Researcher: The target is a surface-adhesin E family protein from Sphingomonas, possibly just one domain of it: MLSYFAAIALSLTNAAAADSDWYYVDADSKGSNITFIDKGSIRTNAGGFTEAAMFSVLAQDEEGVSAYRFIVEFDCPANRSHLMTGEMFDSALKSDGPSDMGVEWEGTDPGTQGETILKFVCSKGASAPDSKSLGAAFPLAKGRAILAERAAKKGS

The starting design is a 67-residue minibinder: RRRLRRRLRRLLRAAARRLEELERHRGRRARRVRRRVERALDDGDSDEELLKEAFAAIFYIIIPNPP

Folding the sequences together gives this model.
Amino acid sequence: MLSYFAAIALSLTNAAAADSDWYYVDADSKGSNITFIDKGSIRTNAGGFTEAAMFSVLAQDEEGVSAYRFIVEFDCPANRSHLMTGEMFDSALKSDGPSDMGVEWEGTDPGTQGETILKFVCSKGASAPDSKSLGAAFPLAKGRAILAERAAKKGS
Amino acid sequence: RRRLRRRLRRLLRAAARRLEELERHRGRRARRVRRRVERALDDGDSDEELLKEAFAAIFYIIIPNPP
Repeated sequence: MLSYFAAIALSLTNAAAADSDWYYVDADSKGSNITFIDKGSIRTNAGGFTEAAMFSVLAQDEEGVSAYRFIVEFDCPANRSHLMTGEMFDSALKSDGPSDMGVEWEGTDPGTQGETILKFVCSKGASAPDSKSLGAAFPLAKGRAILAERAAKKGS
Repeated sequence: RRRLRRRLRRLLRAAARRLEELERHRGRRARRVRRRVERALDDGDSDEELLKEAFAAIFYIIIPNPP
């Protein structure tokens, strides 16, 4: 690899190419899924909306799917969002790649996971000051462990 | 591919069942999303359409989920 070309390629990448930085945000009340946000992916795009990657882990595999990665666009002043891309992962983190889509904008209801997620993204994580970085790796095993722990506590 | 389509249809059916449960708590929006899933199951002609509707339904179940 010529260093000249590598230098040009690196100079064309910008701050949006930061390493992933996963944070726990919320889980559904029935313990069937748990959601993490990649704080390193949060950026304001050319349209003035805030984009973020989220990773949602299922407590149980469904049709070979263990987790989803979604790229979501948030209209922070209007409290609404819509899905831009989706990706399915199996338990070995294998994927058939992302699928781009245009889902309509949806409002965010108070007291929901959607509200918690939107506040985290729109505040760039400030809404959850006690949440800690889980690092760059997709938090599949961590998500499964949290859900299993919660299920054991709840079942008693 | 027939295996992928069957998998996507099973995912959509599972989403429809979860949306039925949500209808008891968030009726109007959950019902609208469920009807879209059922239309895709009835009329979906391509793997791409089924995949799009599966992701949309799953996203709706996660993001606007009640506490």

Where does it sit?

Modeller: Its third helix lies across target strands bearing Met54, Tyr68, Phe70, Val72, Leu83 and Met88. Its arginines reach the target's acidic loops at Glu62, Glu63 and Asp109, and its tail runs beside target residues 111 to 114. All structures and effects here are computed, not measured by experiment.

Researcher: Is R26Q favourable or unfavourable for binding?

Modeller: Neither; it is predicted to be neutral. Binder loop residue Arg26 forms a salt bridge with target Asp109, whereas glutamine only grazes Thr112. That bridge seems dispensable, and the starting design remains the working design.

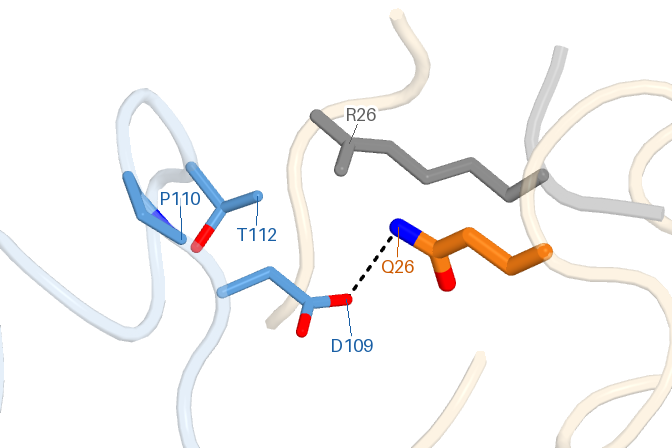
R26Q near target Asp109, Pro110 and Thr112, with the old side chain gray, the new one orange and the target's residues blue. These views use one predicted model apiece and draw its polar contacts as dashes; a bond that most other predictions lack is treated as absent in the text.

Researcher: What does R10H do to the interaction?

Modeller: Nothing notable; the modelled interaction holds. In the binder's first helix, histidine keeps the arginine's contact with target Glu63 but loses the salt bridge, apparently at little cost. Arg10 stays.

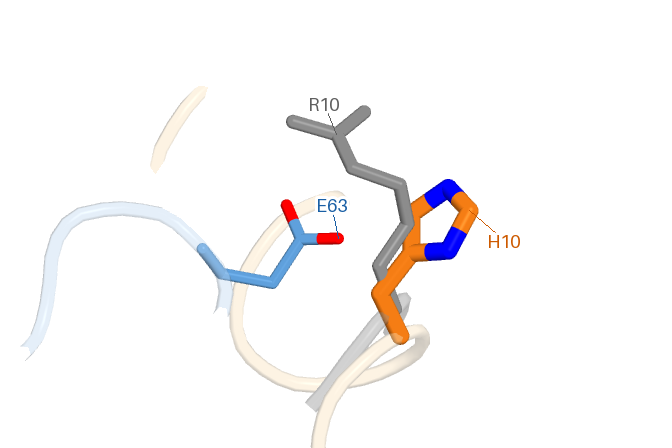
R10H beside target Glu63.

Researcher: Does E21N/F55R/F59T/P67Q make the binder stickier?

Modeller: No, it is predicted to be far less sticky, and is dropped. Binder Phe55 ordinarily covers target Tyr68, Phe70 and Met88, and Phe59 covers Met54, Phe70, Val72 and Leu83. Pro67 touches target Gly111 and Thr112, while Glu21 has no steady partner. The variant cannot be placed reliably, so its contacts are unknown. Charged and small polar side chains probably suit this hydrophobic patch poorly, though no replacement is isolated.

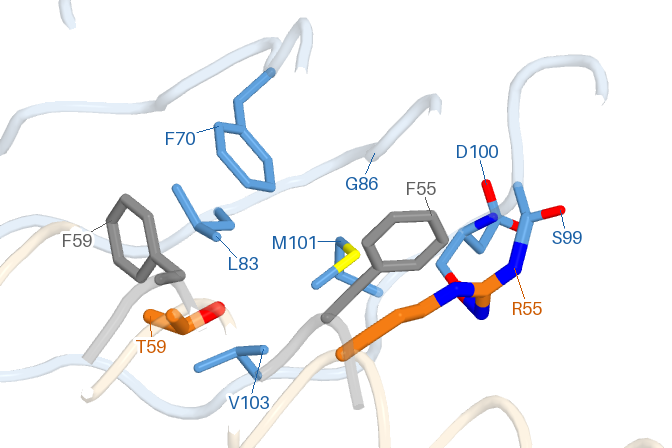
F55R and F59T with target residues including Phe70, Leu83 and Met101.

Researcher: How does I63T/P66E fare against the working design?

Modeller: It fares far better in the prediction and becomes the working design. Binder Thr63, in the third helix, keeps isoleucine's contacts with target Met54 and Ile117, without the backbone hydrogen bond to Gly114. Tail position 66 makes only glancing contacts either way. Elsewhere, binder Arg29, Ile62 and Pro64 gain contacts with target Glu106, Tyr68 and Gln113 respectively, while both salt bridges to Asp109 go. These contacts do not clearly explain so large a gain.

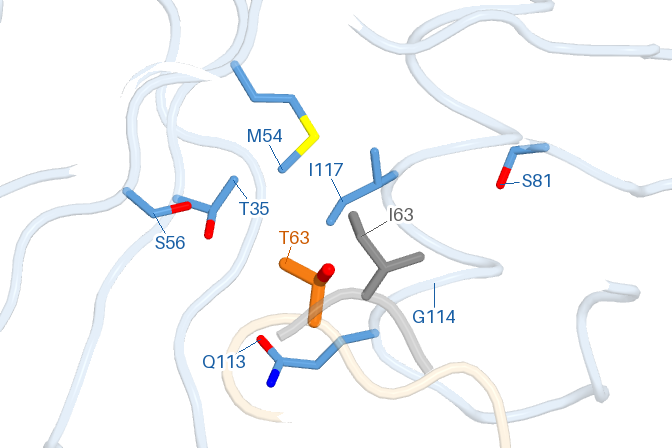
I63T among target residues including Met54, Gly114 and Ile117.

Researcher: Might R28V/R29F be expected to bind more poorly?

Modeller: Yes, poorer binding is expected, so it is set aside. In the binder's second helix, position 28 has no steady partner either way, but Arg29 pairs with target Glu106 and phenylalanine finds nothing. Losing a positive charge beside this acidic loop is a plausible cause, although several contacts around binder residues 62 to 64 also disappear.

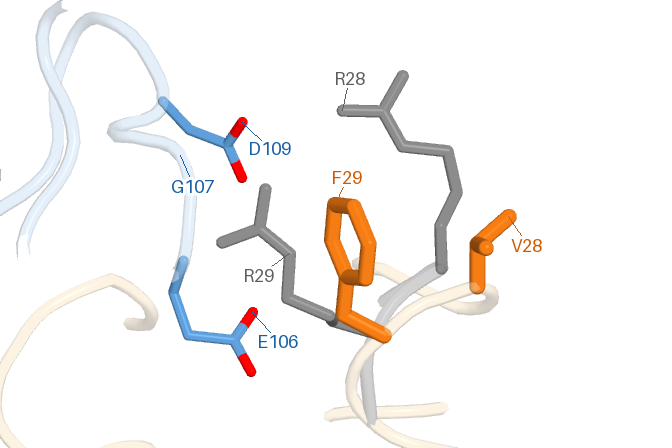
R28V and R29F with target Glu106, Gly107 and Asp109.

Researcher: In which direction does R7Y shift affinity?

Modeller: Neither; predicted affinity is about unchanged. Like the arginine in the binder's first helix, tyrosine hydrogen-bonds to the backbone of target Glu63 and touches Met88. Its added contact with Glu63 brings no clear benefit, and it is not kept.

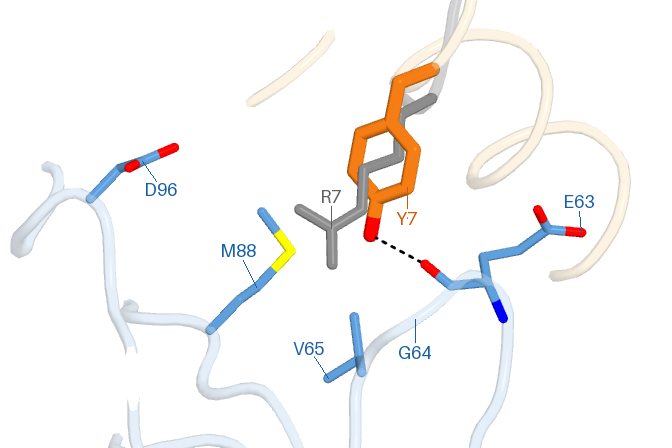
R7Y near target Glu63, Val65 and Met88.

Researcher: Is L8V favourable or unfavourable?

Modeller: It looks neutral in the model. Binder Leu8 only brushes target Met88, so little is lost when the shorter valine falls out of reach. The working design is unchanged.

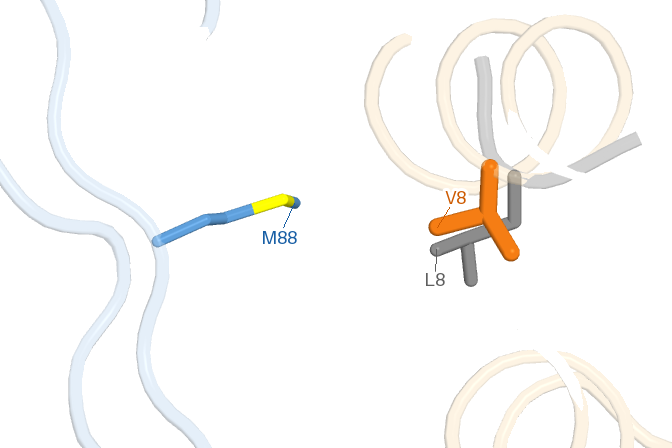
L8V with target Met88.

Researcher: What does L51Y/N65S do to the interaction?

Modeller: It is predicted to loosen it greatly, and is discarded. In the binder's third helix, Leu51 skims target Ser99, whereas tyrosine reaches Met88 and hydrogen-bonds to Asp96. In the tail, Ser65 trades asparagine's contacts with target Gly107, Thr108 and Asp109 for a hydrogen bond to Gln113. Binder Pro64 also loses its hold on Gln113 and Gly114. The rearranged tail or the bulkier tyrosine could be responsible.

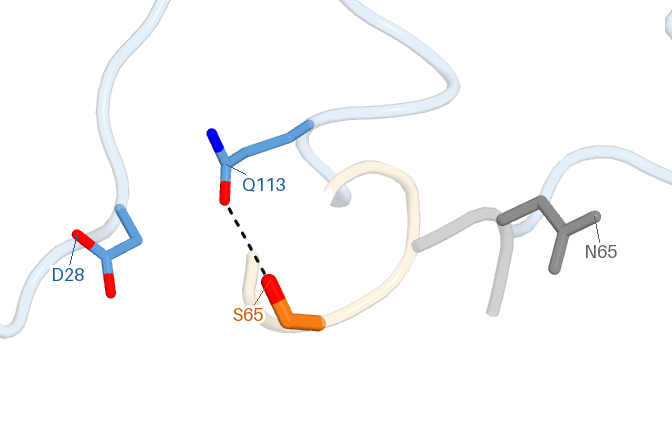
N65S near target Asp28 and Gln113, with the old binder laid onto the new pose.

Researcher: Does R7M/F55L/N65S/P67S make the binder stickier?

Modeller: Yes, it is predicted to be stickier, and becomes the working design. The pose shifts. Binder Met7 touches target Glu63 without arginine's hydrogen bond, and Leu55 retains most of phenylalanine's contacts, including Tyr68, Met88 and Met101. Binder Ser65 pairs backbones with target Gln113. Where binder Pro67 rests against Asp109, serine hydrogen-bonds to target Asp26, Thr116 and the backbone of residues 111 to 113.

Unlike proline, serine offers both a hydroxyl and a backbone NH, which may help, but the credit belongs to the set. Evidently N65S is not harmful in every setting.

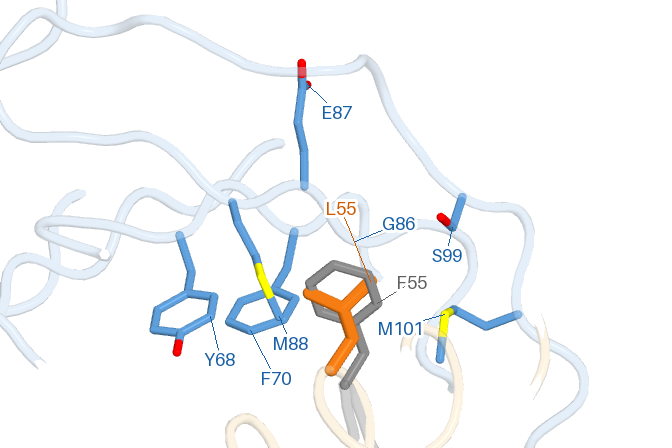
F55L among target residues including Tyr68, Phe70, Met88 and Met101.

Researcher: How does P64L fare against the working design?

Modeller: It fares better by prediction and is carried forward. At the end of the binder's third helix, proline grazes target Thr112, and leucine grazes both Thr112 and Asp109. Binder Arg26 gains contact with Thr112, and Arg29 touches Gly107 and bridges to Asp109, while Ser67 loses some backbone hydrogen bonds. The benefit may be indirect, with proline's removal letting the backbone settle differently.

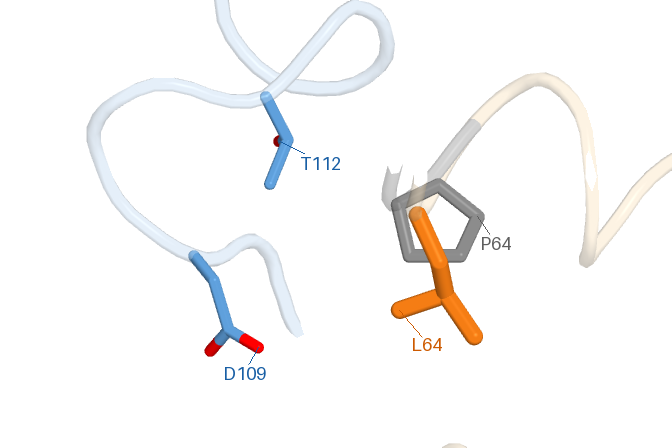
P64L near target Asp109 and Thr112.

Researcher: Might L8I/L11E/A56D/I58R be expected to bind more poorly?

Modeller: Yes, far poorer binding is expected, and it is dropped. Binder Leu11 lies against target Glu62, Glu63 and Met88; glutamate there hydrogen-bonds to Tyr68 but puts a like charge beside Glu62. Binder Asp56 presses a charge against hydrophobic target Val103, which alanine only brushes. Binder Arg58 keeps isoleucine's Tyr68 contact and adds a bridge to Glu62, while Ile8 loses a faint touch on Met88. Repulsion and the cost of burying charges probably outweigh the new bonds.

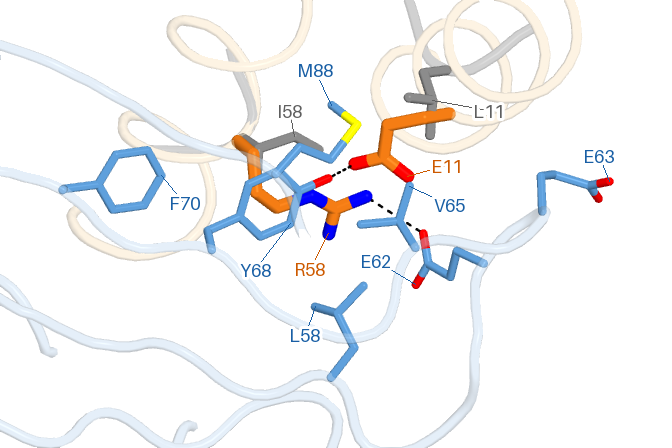
L11E and I58R with target residues including Glu62, Glu63, Tyr68 and Met88.

Researcher: Which way does R9Q/R18A/R29K/L64Q shift affinity?

Modeller: Neither way; computed affinity stays similar, and the working design stands. Binder positions 9 and 18 have no steady partners before or after. Lys29 keeps arginine's bridge to target Asp109 but not to Glu106, and Gln64, like leucine, only skims the target. This suggests that position 64 does not specifically need leucine.

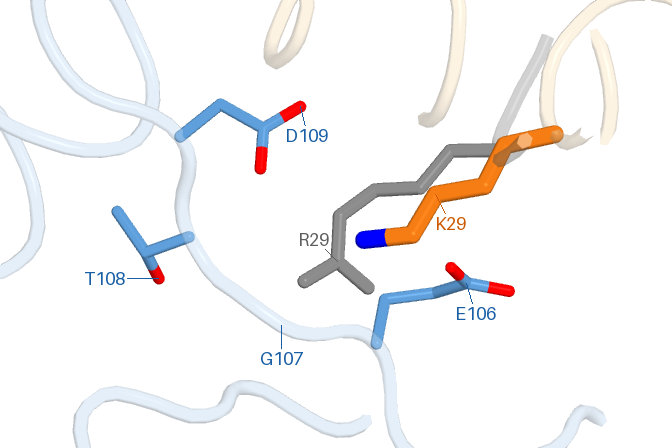
R29K beside target Glu106, Gly107, Thr108 and Asp109.

Researcher: Is R29K/I62K/T63E/S67K favourable or unfavourable?

Modeller: Unfavourable, by prediction, so it is not kept. Binder Lys29 again holds target Asp109 without Glu106. Binder Lys62 exchanges a backbone bond to target Gln113 for hydrogen bonds to Asn33, Thr35 and Ser56, and lies against Met54 and Ile117. The binder's Glu63 keeps threonine's backbone bonds, while Lys67 trades serine's hydrogen bond to target Asp26 for one to Thr116. Charges crowded near hydrophobic residues may cost more than these bonds repay.

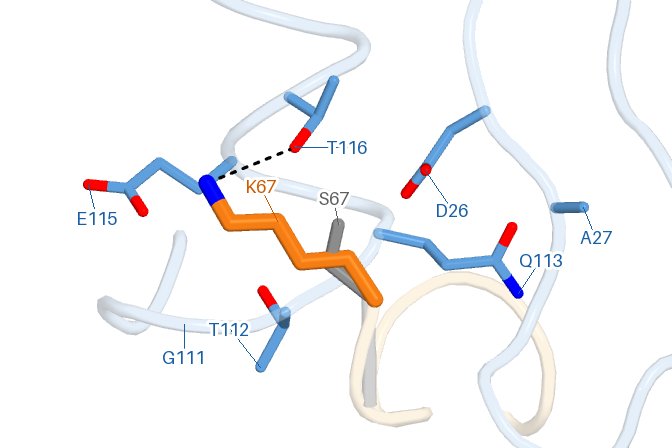
S67K with target residues including Asp26, Gly111 and Thr116.

Researcher: What does R10Q/R18D/R32K/L55I do to the interaction?

Modeller: Nothing notable is predicted, so the working design stays. Binder Gln10 touches target Glu63 without arginine's salt bridge, position 18 remains unengaged, and Lys32 preserves the bridge to Glu106. Binder Ile55 gives up target Tyr68 and Glu87 but gains Phe70, keeping Met88 and Met101. That pocket seems to accept several hydrophobic shapes.

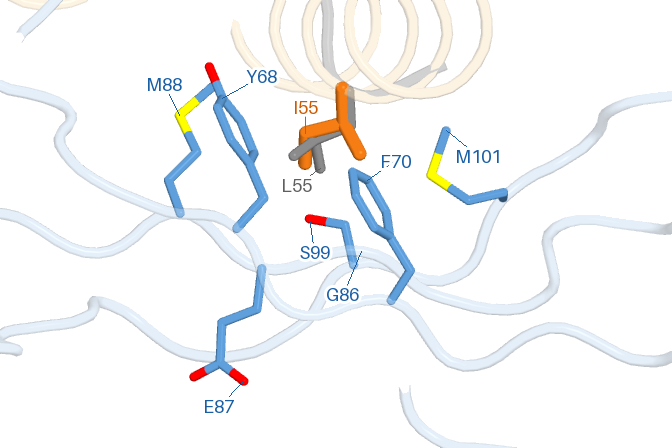
L55I among target residues including Tyr68, Phe70, Met88 and Met101.

Researcher: Does D42E make the binder stickier?

Modeller: No, it is modelled as about equally sticky. Neither acid at this position in the binder's second helix steadily contacts the target, and Asp42 stays.

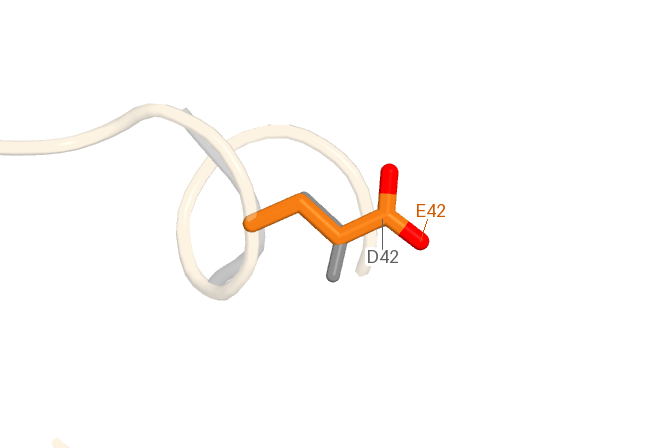
D42E, with no target residue close enough to be drawn.

Researcher: How does R18E/I58M fare against the working design?

Modeller: About equally in the prediction, and it is not adopted. The charge reversal at binder position 18 involves no steady contact. Binder Met58 leans against target Tyr68 as isoleucine does, preserving a hydrophobic partner for the ring.

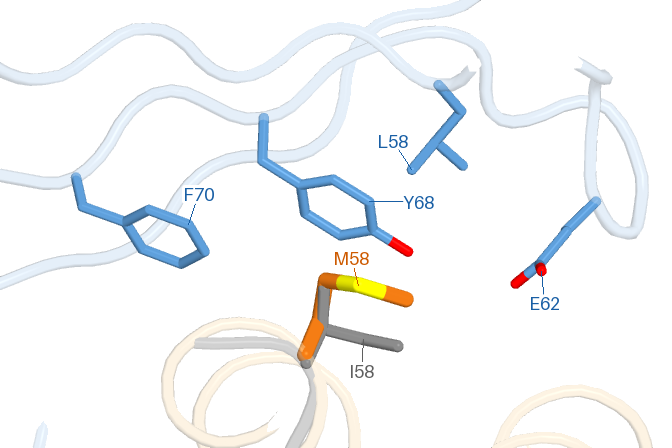
I58M near target Leu58, Glu62, Tyr68 and Phe70.

Researcher: Might L11P be expected to bind more poorly?

Modeller: Yes, much poorer binding is expected, so Leu11 stays. Proline keeps only target Glu63, losing leucine's contacts with Glu62 and Met88, and binder Met7 also lets go of Glu63. Proline cannot donate the backbone hydrogen bond a helix needs, so it probably distorts the first helix as well as covering less surface.

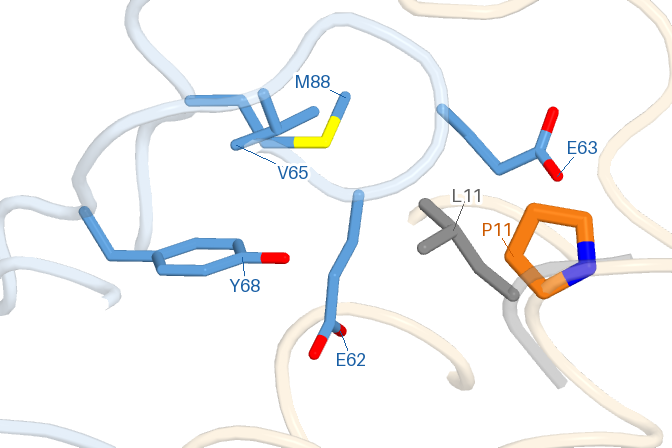
L11P with target residues including Glu62, Glu63 and Met88.

Researcher: In which direction does A14Y/K52M/I58M/S65Y shift affinity?

Modeller: Neither; predicted affinity holds, and the variant is not kept. Binder Tyr14 and Met52 turn faint contacts with target Glu62 and Met101, respectively, into closer ones. Binder Met58 retains target Tyr68, and Tyr65 keeps the backbone bond to Gln113 while reaching Asp28. Binder Leu11, however, loses target Glu62 and Glu63, so gains and losses may cancel.

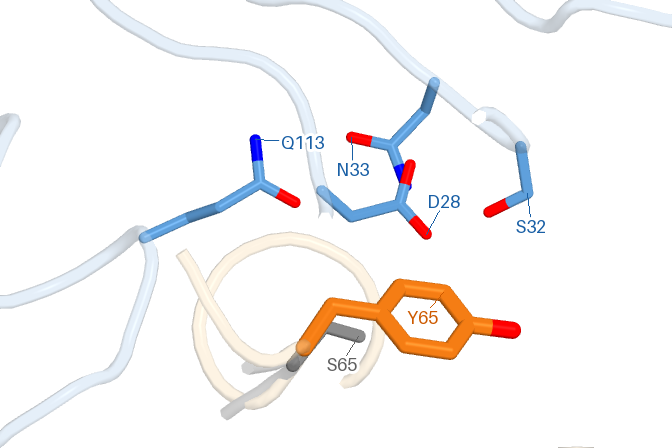
S65Y near target Asp28, Ser32, Asn33 and Gln113.

Researcher: Is A54L favourable or unfavourable?

Modeller: Neither; it is predicted to be neutral, and Ala54 stays. In the binder's third helix, alanine skims target Met88, and leucine merely skims both Met88 and Tyr68. Binder Leu11 and Leu55 lose Met88 while Ile58 gains target Phe70, so the added bulk seems just to redistribute contacts.

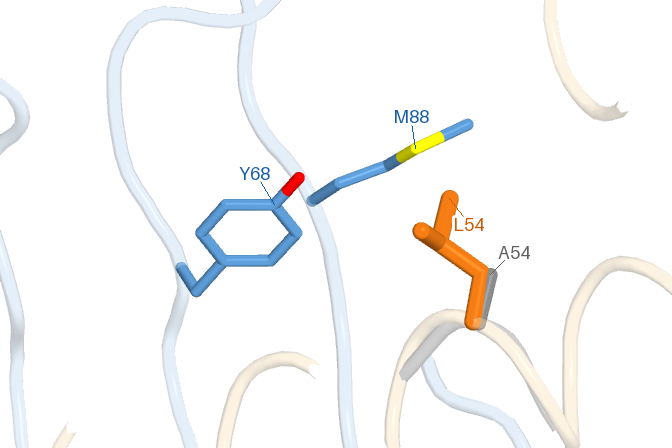
A54L near target Tyr68 and Met88.

Researcher: Which design comes out best overall?

Modeller: The one carrying R7M/F55L/I63T/P64L/N65S/P66E/P67S. It is predicted to bind far better than the start, with a confidently modelled interface.

Its sequence is: RRRLRRMLRRLLRAAARRLEELERHRGRRARRVRRRVERALDDGDSDEELLKEALAAIFYIITLSES

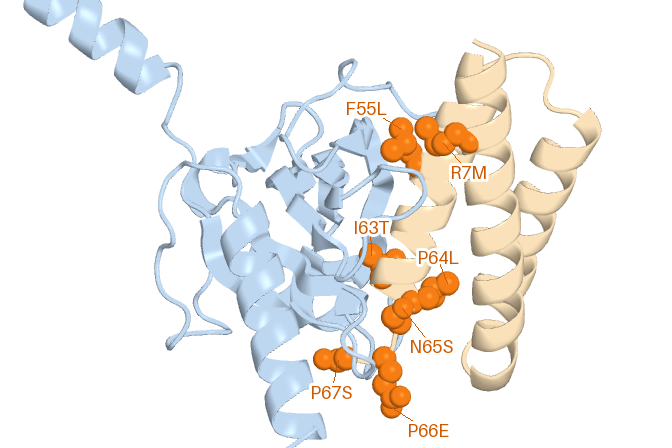
The whole final complex, with the target pale blue, the binder pale orange and side chains that differ from the start as orange spheres.

Researcher: What does this target want from a binder?

Modeller: The predictions favour a hydrophobic helix face over the target's strands. Binder Phe59 covers target Met54, Phe70, Val72 and Leu83, though it is never varied alone. Binder position 55 accepts leucine, isoleucine or phenylalanine, and 58 isoleucine or methionine, while Leu11 and Leu51 rest against target Met88.

Along the edge, they favour a positive side chain at binder position 29, facing target Glu106 and Asp109; the salt bridges from positions 10 and 26 seem less important. The best design has threonine at 63, no prolines at 64, 66 or 67, and a polar tail hydrogen-bonding to target Asp26 and the backbone of residues 111 to 114. Only the benefit of replacing Pro64 is shown in isolation.

They disfavour proline at binder position 11 and, judging from combined replacements, an acid there beside target Glu62 or new charges along the hydrophobic face. Extra contacts alone do not reliably improve predicted binding.